The target is the TPR repeat-containing protein from *Amycolatopsis*, here possibly one domain of it.

Target sequence: MTSVEREAARLEDLLRADPANTAAALDLAQLSLLPLRDDEEADRLALDVLVREPGQPRAVLLHSYVCLHYWLLDENIAEAAAMLAGVIDRGEELGAAPMLLDQARRRLDPKLPPDIALLRLSVSAEPAWVLNHQRLAWALHAAGDDAGARREYEAATASVLDASVELDPVTESFHDCFTGRTVTVDWLIKDRERVLGR

Starting binder, a 75-residue minibinder: MKKFNKFIARHLQYLAYKYGSEDLQEMADDLFENYSEDKAKELIRRFLEEVKGSKYYLDILESLYDVDIDLVDDF

Computed backbone of the complex, before any changes:
């Protein structure tokens, strides 16, 4: 049994003992996304939290991720966008929520450019997260600022994590989903070439 | 169809109907009915060729990365 399976079993036992244990539900929902790849179970767990605690920041984040990556239905994405805006207004989950909100809004209205102000908020909150810099680079390119985009690709490269750092399963899963932990320098080079042409 | 293959096929079908030509939509429908990794890679390749230079290019690239970063990285 892997460490992930052991942690999931432990969290399931906690939920059996107390079905209202929000921390256990959210940790299990996170593992259900990655590495377990059960998006429907992750969403079920997050939604159960949201019934008890409307607007719970991590539950909003997890539900919105499933809407954007799995359900793909405009009405779910619109609901997620409203909840993400509320979380951001309260100053919560600022590392990840602004990027997801930008994505949600552009899924609902493809004519919108990436929101530079929103993406700068994520970069400011979590400047070490690769994905925040990478998405800001896209936004700057879309606005015609390729010099700025190159600087953000350099910042993304500088933020690439050392693969030898051990994390507990839930923390590792969070970073795999939201921060670009699995992104490599080679991947960033290819992305920059696709977007900027060099 | 395995759960991960169903996810890939469903997501590519979504993108083809939202952004793609009728040809891409037909390829996506075939992929959903008869999944293979070669078909998924060919659909992604055709998508990237068709939308390069489009004002929606970054949105489409973002969504393709959401499908599977490794599948896109081959192109």
């Amino acid at each position: 049994m892997t460490s992930v399976e052991r942690e999931a079993a432990r969290l399931e036992d906690l939920l059996r003992a107390d079905p209202a244990n929000t921390a256990a539900a959210l940790d299990l929902a996170q593992l259900s996304l990655l590495p377990l790849r059960d998006d429907e179970e992750a969403d079920r767990l997050a939604l159960d939290v949201l019934v008890r605690e409307p607007g719970q920041p991590r539950a909003v984040l997890l539900h919105s991720y499933v809407c954007l990556h799995y359900w793909l239905l405009d009405e779910n994405i619109a609901e997620a966008a409203a909840m993400l805006a509320g979380v951001i207004d309260r100053g919560e989950e600022l590392g990840a929520a602004p990027m997801l909100l930008d994505q949600a809004r552009r899924r609902l209205d493809p004519k919108l450019p990436p929101d530079i102000a929103l993406l700068r908020l994520s970069v400011s909150a979590e400047p070490a997260w690769v994905l925040n810099h990478q998405r800001l680079a896209w936004a700057l390119h879309a606005a015609g600022d390729d010099a700025g985009a190159r600087r953000e690709y350099e910042a993304a490269t500088a933020s690439v994590l050392d693969a030898s750092v051990e994390l507990d399963p839930v923390t590792e899963s969070f970073h795999d989903c939201f921060t670009g932990r699995t992104v490599t320098v080679d991947w960033l080079i290819k992305d920059r070439e696709r977007v900027l042409g060099r | 169809m395995k759960k991960f293959n169903k996810f890939i096929a469903r997501h590519l079908q979504y993108l083809a109907y939202k952004y793609g030509s009728e040809d891409l939509q037909e390829m996506a429908d075939d992929l959903f009915e008869n999944y293979s990794e070669d078909k998924a890679k060919e659909l992604i390749r055709r998508f990237l060729e068709e939308v390069k230079g489009s004002k929606y290019y970054l949105d489409i690239l973002e969504s393709l990365y959401d499908v599977d970063i490794d599948l896109v990285d081959d192109f």

Every structure and every verdict on binding below was computed; none comes from an experiment.

## Trial 1: L58V + E62Q

Both substitutions fell on binder helix 4. L58 packed on the target's W138 and V195. E62 packed on Q103 and W138 and formed salt bridges with R106 and R135.

Binding was evaluated by prediction for L58V + E62Q, which hurt binding. The starting design remained the running best.

V58 kept W138 but lost V195. Q62 hydrogen-bonded R106 and packed on R135 and W138, while the binder's D66 picked up a salt bridge with R135. A likely reason is that valine offers less nonpolar surface than leucine, and neutral glutamine cannot form salt bridges with arginines. The two effects cannot be separated here.

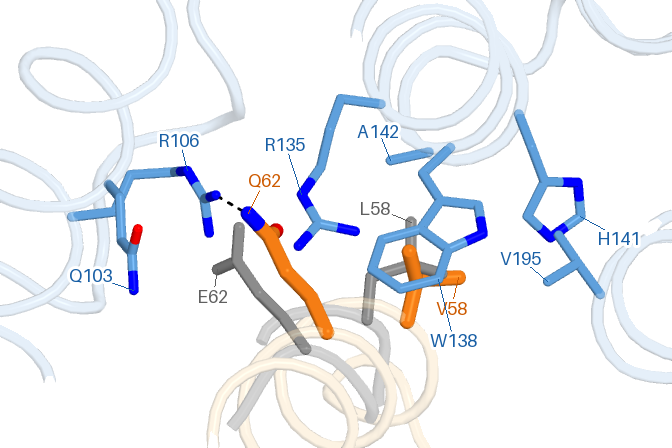
L58V + E62Q in close-up, with old side chains gray, new ones orange and target residues, including R106, R135, W138 and V195, in blue. These views use one predicted model apiece and draw its polar contacts as dashes; the description keeps to bonds found in a majority of the models.

## Trial 2: K18P + L58W

K18, on binder helix 1, hydrogen-bonded the backbone of the target's R107. L58 held its packing on W138 and V195.

So, the K18P + L58W variant versus the running best: the variant was predicted to bind much weaker. The running best did not change.

The model gave no reliable placement for either new residue, so there are no new contacts to read. Proline has no side-chain hydrogen bond to offer and fits poorly inside a helix, and tryptophan is much bulkier than leucine; either could have contributed.

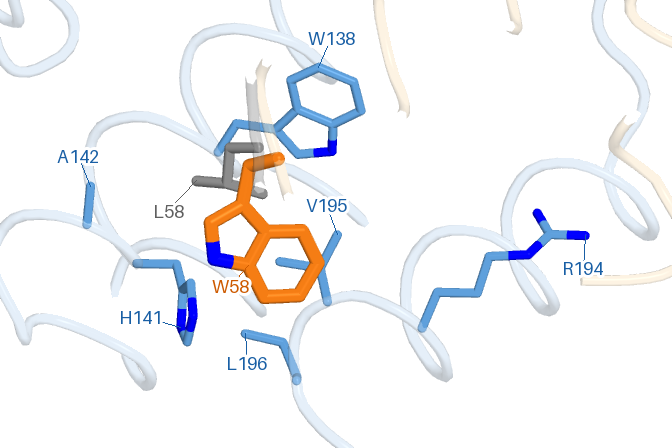
L58W laid onto the earlier design's pose, near target residues W138, R194 and V195.

## Trial 3: Y14F + V72M

Y14, on helix 1, packed on L72 in a target loop. V72, on the binder's short helix 5, made a hydrogen bond from its backbone to the target's R194.

Judged against the running best, Y14F + V72M was predicted to confer diminished binding to the target. The running best was kept.

F14 still packed on the target's L72, but M72 had no lasting contact with the target, and K18 lost its hydrogen bond to the backbone of R107. Phenylalanine lacks tyrosine's polar hydroxyl, which may matter beside R107, though the pairing leaves the share of each substitution open.

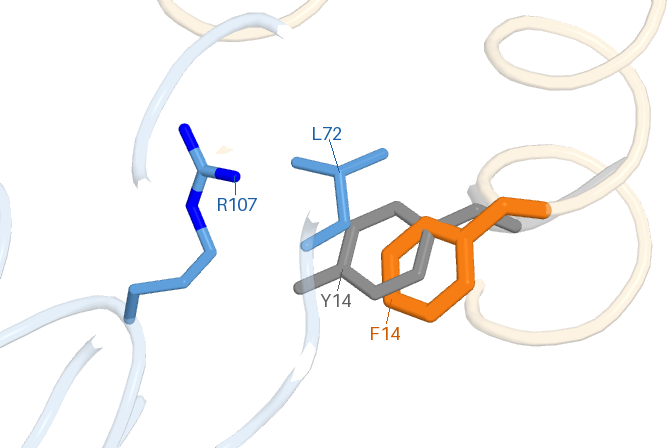
Y14F in close-up, with target residues L72 and R107.

## Trial 4: L61I + E62L

These neighbors on helix 4 both met the target's W138. L61 also packed on R194, and E62 also packed on Q103 and formed salt bridges with R106 and R135.

The prediction logged for L61I + E62L was a binder likely much looser than the running best, which therefore stood.

Neither new side chain could be placed reliably. E62L removes a negative charge from a patch rich in arginine, a plausible part of the loss; what L61I contributed is unknown.

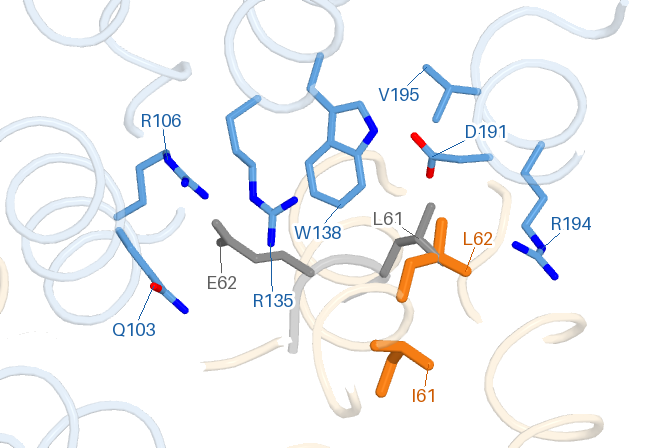
L61I + E62L laid onto the earlier design's pose, with target residues including R106, R135, W138 and R194.

## Trial 5: Y57D + D66L

Y57, on helix 4, only brushed the target's R194. D66, farther along the same helix, hydrogen-bonded H69 and Q103, packed on H69 and formed a salt bridge with R107.

Once Y57D + D66L was made, the predicted interaction with the target was undermined. The running best carried on unaltered.

D57 had no lasting contact. L66 still packed on H69 but lost the polar contacts, and Y65 lost its hydrogen bond to D191. New packing by K18 and Y19 on P110, and by L48 on R194, did not make up for this in the prediction. Leucine cannot replace aspartate's charge opposite R107, which probably mattered, although Y57D changed too.

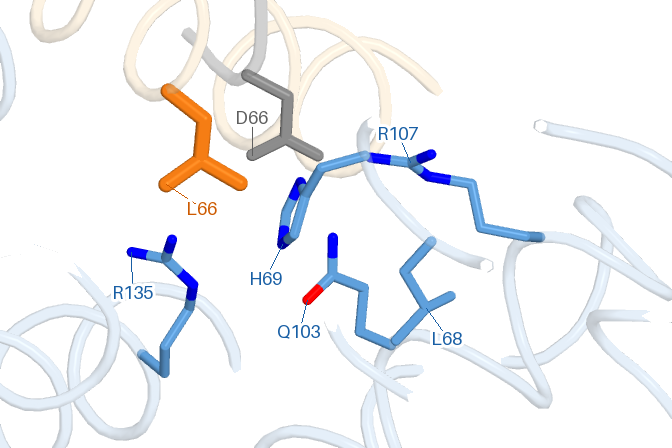
D66L in close-up, with target residues including H69, Q103 and R107.

## Trial 6: L61K

This substitution tested L61 alone. The leucine packed on the target's W138 and R194.

Binding was evaluated by prediction for L61K, which hurt binding badly. The running best was retained.

No reliable placement emerged for K61. Lysine brings a positive charge close to the positively charged R194 and swaps a nonpolar contact with W138 for a charged one, so a poor fit is unsurprising.

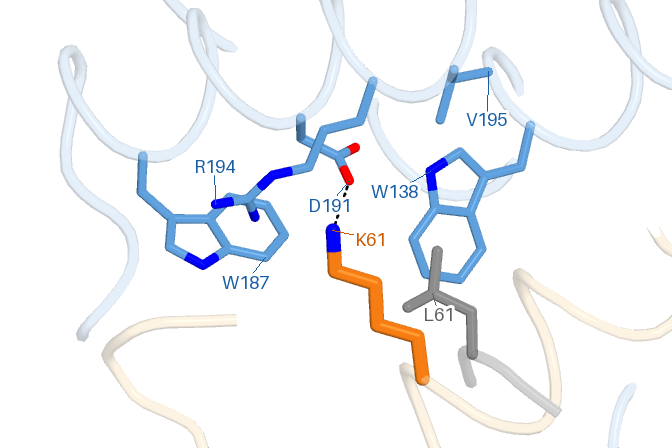
L61K in close-up, with target residues including W138, D191 and R194.

## Trial 7: R10W + L61Q

R10, on helix 1, came only marginally near the target's Y70 and W71. L61 was again the leucine packed on W138 and R194.

So, the R10W + L61Q variant versus the running best: the variant was predicted to bind far weaker. The running best was unchanged.

Neither W10 nor Q61 was placed with any certainty. Glutamine is polar where leucine met a tryptophan, which may explain part of the drop, but R10W was not tested separately.

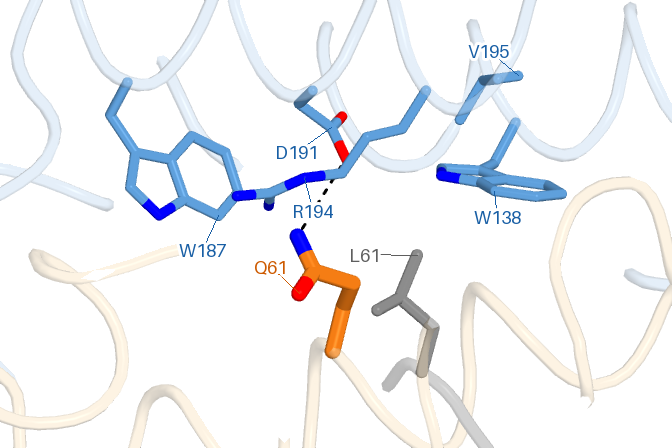
L61Q in close-up, with target residues including W138, R194 and V195.

## Trial 8: S63V

S63, on helix 4 next to E62, hydrogen-bonded the target's R107.

Judged against the running best, S63V was predicted to confer improved binding to the target. The variant became the running best, and V63 was carried forward.

V63 made only slight contact with R107, so the serine's hydrogen bond was gone. In its place, E62 formed a salt bridge with R107, and R10 hydrogen-bonded the backbone of W71. One possible reading is that the new charge pairing was worth more than the lost hydrogen bond.

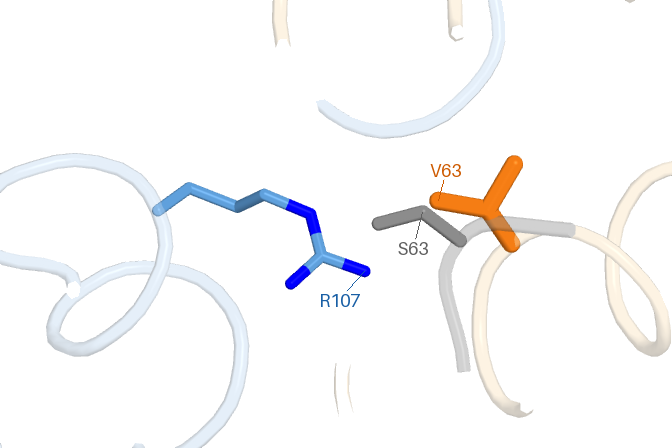
S63V in close-up, with target residue R107.

## Trial 9: I69P + V72L

Both positions lie on helix 5. In the running best, I69 packed on the target's V183 and W187, with a backbone hydrogen bond to W187, and V72 packed on R194.

The prediction logged for I69P + V72L was a binder likely tighter than the running best. Both substitutions were carried forward.

P69 kept its backbone hydrogen bond and its packing on W187 but gave up V183. The binder's L72 still packed on R194 and added a backbone hydrogen bond to it. Elsewhere, Y65 packed on R135, D66 formed a salt bridge with R135, and D73 gained a backbone hydrogen bond to K190; E62 lost its salt bridge with R107. Leucine's larger nonpolar surface may have helped, but the proline's share is unresolved.

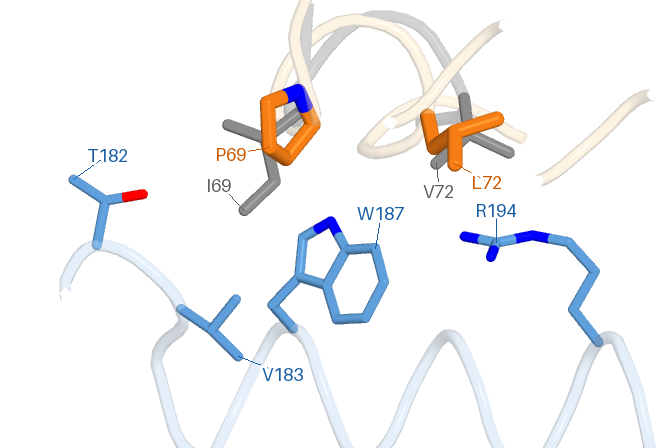
I69P + V72L in close-up, with target residues including V183, W187 and R194.

## Trial 10: V63L

V63, introduced in trial 8, still just grazed the target's R107.

Once V63L was made, the predicted interaction with the target was undermined. V63 stayed in the running best.

L63 did pack on R107, and H11 gained packing on H69. Against that, the binder's L72 lost its packing on R194, and E62 ended up near D102, a residue of the same negative charge. That repulsion may have outweighed the added contact.

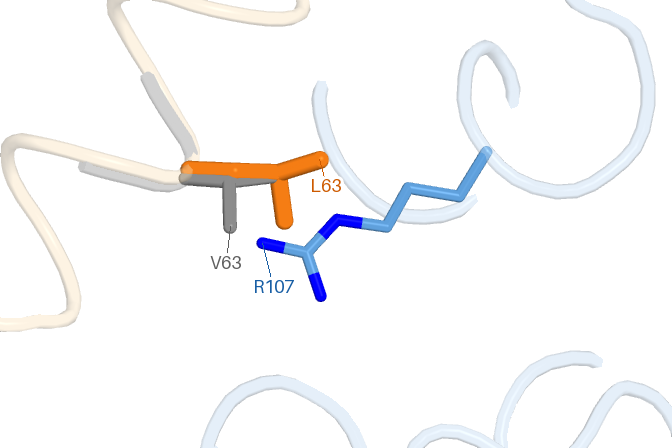
V63L in close-up, with target residue R107.

## Trial 11: Y14K

Y14 now packed on both L72 and R107 of the target.

Binding was evaluated by prediction for Y14K, which hurt binding. The tyrosine was retained.

K14 hydrogen-bonded the backbone of Y70, and K18 formed a salt bridge with D74. The aromatic packing was lost, however, as were H11's packing on the target's L72, K18's hydrogen bond to the backbone of R107 and the packing of the binder's L72 on R194. Lysine also places a positive charge near R107, a likely disadvantage.

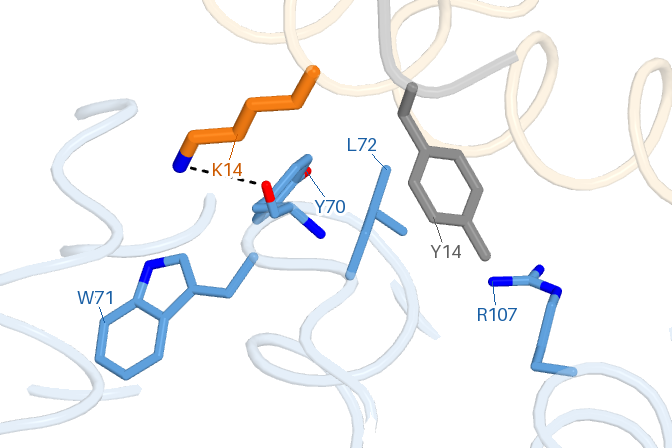
Y14K in close-up, with target residues Y70, W71, L72 and R107.

## Trial 12: F4V + D73S

F4, near the start of helix 1, packed on R37 in a target loop. D73, near the binder's C-terminus, touched K190 through a backbone hydrogen bond.

So, the F4V + D73S variant versus the running best: the variant was predicted to bind weaker. Neither substitution was carried forward.

V4 had little contact with R37, while S73 kept the backbone hydrogen bond. Y65 lost packing on R135 and V183, and D66 lost its hydrogen bond to Q103. Valine's smaller surface may account for the weaker contact at R37; the contacts do not explain the more distant losses.

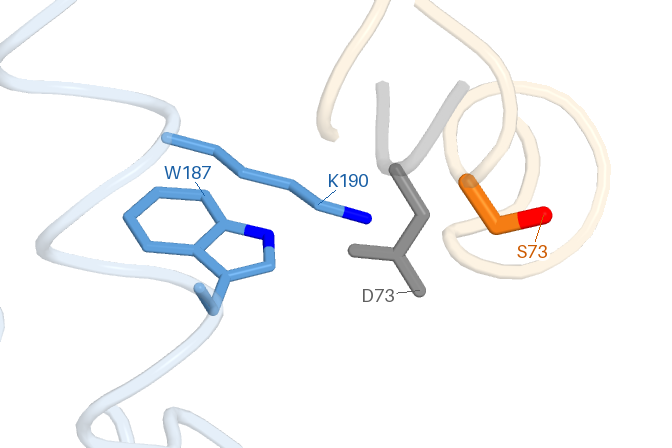
D73S in close-up, with target residues W187 and K190.

## Trial 13: L61D

L61 still packed on W138 and R194. This substitution put a negative charge there.

Judged against the running best, L61D was predicted to confer greatly diminished binding to the target. L61 stayed.

D61 packed on W138 and formed a salt bridge with R194, but it also sat near the like-charged D191. Y14 gained hydrogen bonds to D74 and to the backbone of R107, and H11 packed on H69; K18's hydrogen bond to the R107 backbone, L58's packing on V195 and Y65's on R135 disappeared. The salt bridge probably could not repay the loss of a nonpolar side chain and the repulsion from D191.

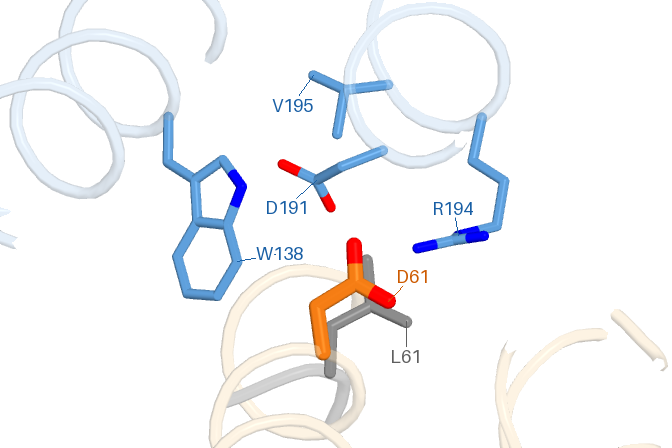
L61D in close-up, with target residues W138, D191, R194 and V195.

## Trial 14: E62P

E62 packed on Q103 and W138 and formed salt bridges with R106 and R135.

The prediction logged for E62P was a binder likely far looser than the running best, so E62 was kept.

P62 had no dependable placement. Proline removes the charge that paired with the arginines and tends to disrupt a helix, and either effect could be behind the drop.

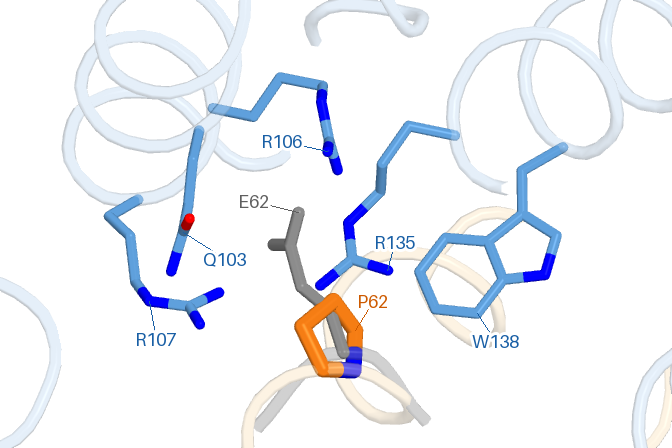
E62P in close-up, with target residues including Q103, R106, R135 and W138.

## Trial 15: F7M + D73Y

F7, on helix 1, packed on the target's Y70. D73 offered its backbone hydrogen bond to K190.

Once F7M + D73Y was made, the predicted interaction with the target was strengthened. Both substitutions entered the running best.

M7 packed on H69 as well as Y70. Y73 hydrogen-bonded T184 and the backbone of W187, and packed on W187 and K190. H11 gained packing on H69, and Y14 gained both packing on and a hydrogen bond to D74. F4's packing on R37, K18's hydrogen bond to the R107 backbone and D66's salt bridge with R107 were lost. Tyrosine's aromatic ring and polar hydroxyl suit this mixed surface, a plausible source of the gain, though F7M came with it.

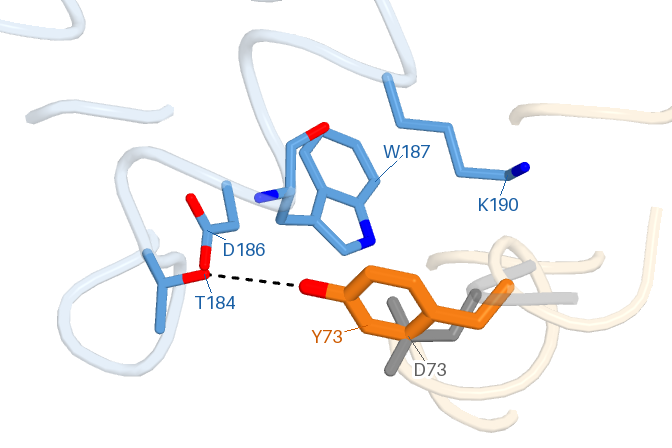
D73Y in close-up, with target residues T184, D186, W187 and K190.

## The final design

The overall best was the trial 15 variant, which carries F7M, S63V, I69P, V72L and D73Y. It was predicted to bind far better than the starting design.

Final binder sequence: MKKFNKMIARHLQYLAYKYGSEDLQEMADDLFENYSEDKAKELIRRFLEEVKGSKYYLDILEVLYDVDPDLLYDF

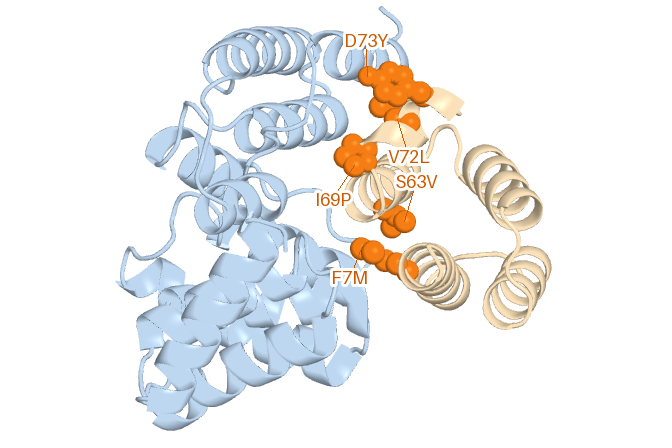
The whole final complex, with the target pale blue, the binder pale orange and the side chains that differ from the start shown as orange spheres.

## What this target wants from a binder

The predictions favor a nonpolar center on helix 4. L61, against the target's W138 and R194, is the clearest case: lysine and aspartate each failed badly alone, and glutamine and isoleucine failed in pairs. L58, against W138 and V195, also looks best as leucine, though valine and tryptophan were only tried alongside other changes.

Around that center, the target's R106, R107 and R135 call for negative charge. E62 is the key position, since proline alone was strongly disfavored and the glutamine and leucine pairs also lost. D59 and D66 serve the same arginines; the evidence for D66 comes from one paired trial, and D59 was never varied. At position 63, valine was favored over both serine and leucine, so more contact was not automatically better.

On helix 1, tyrosine suits position 14, beside the target's L72, D74 and R107; lysine was worse alone, and phenylalanine was worse in a pair. Methionine at position 7 is promising but not isolated.

On helix 5, the favored set is P69, L72 and Y73, facing W187, K190, R194 and T184. These arrived in pairs, so their separate merits remain open.

What to avoid, on these predictions, is charge at position 61, loss of the negative charge at 62, and added positive charge near the arginines.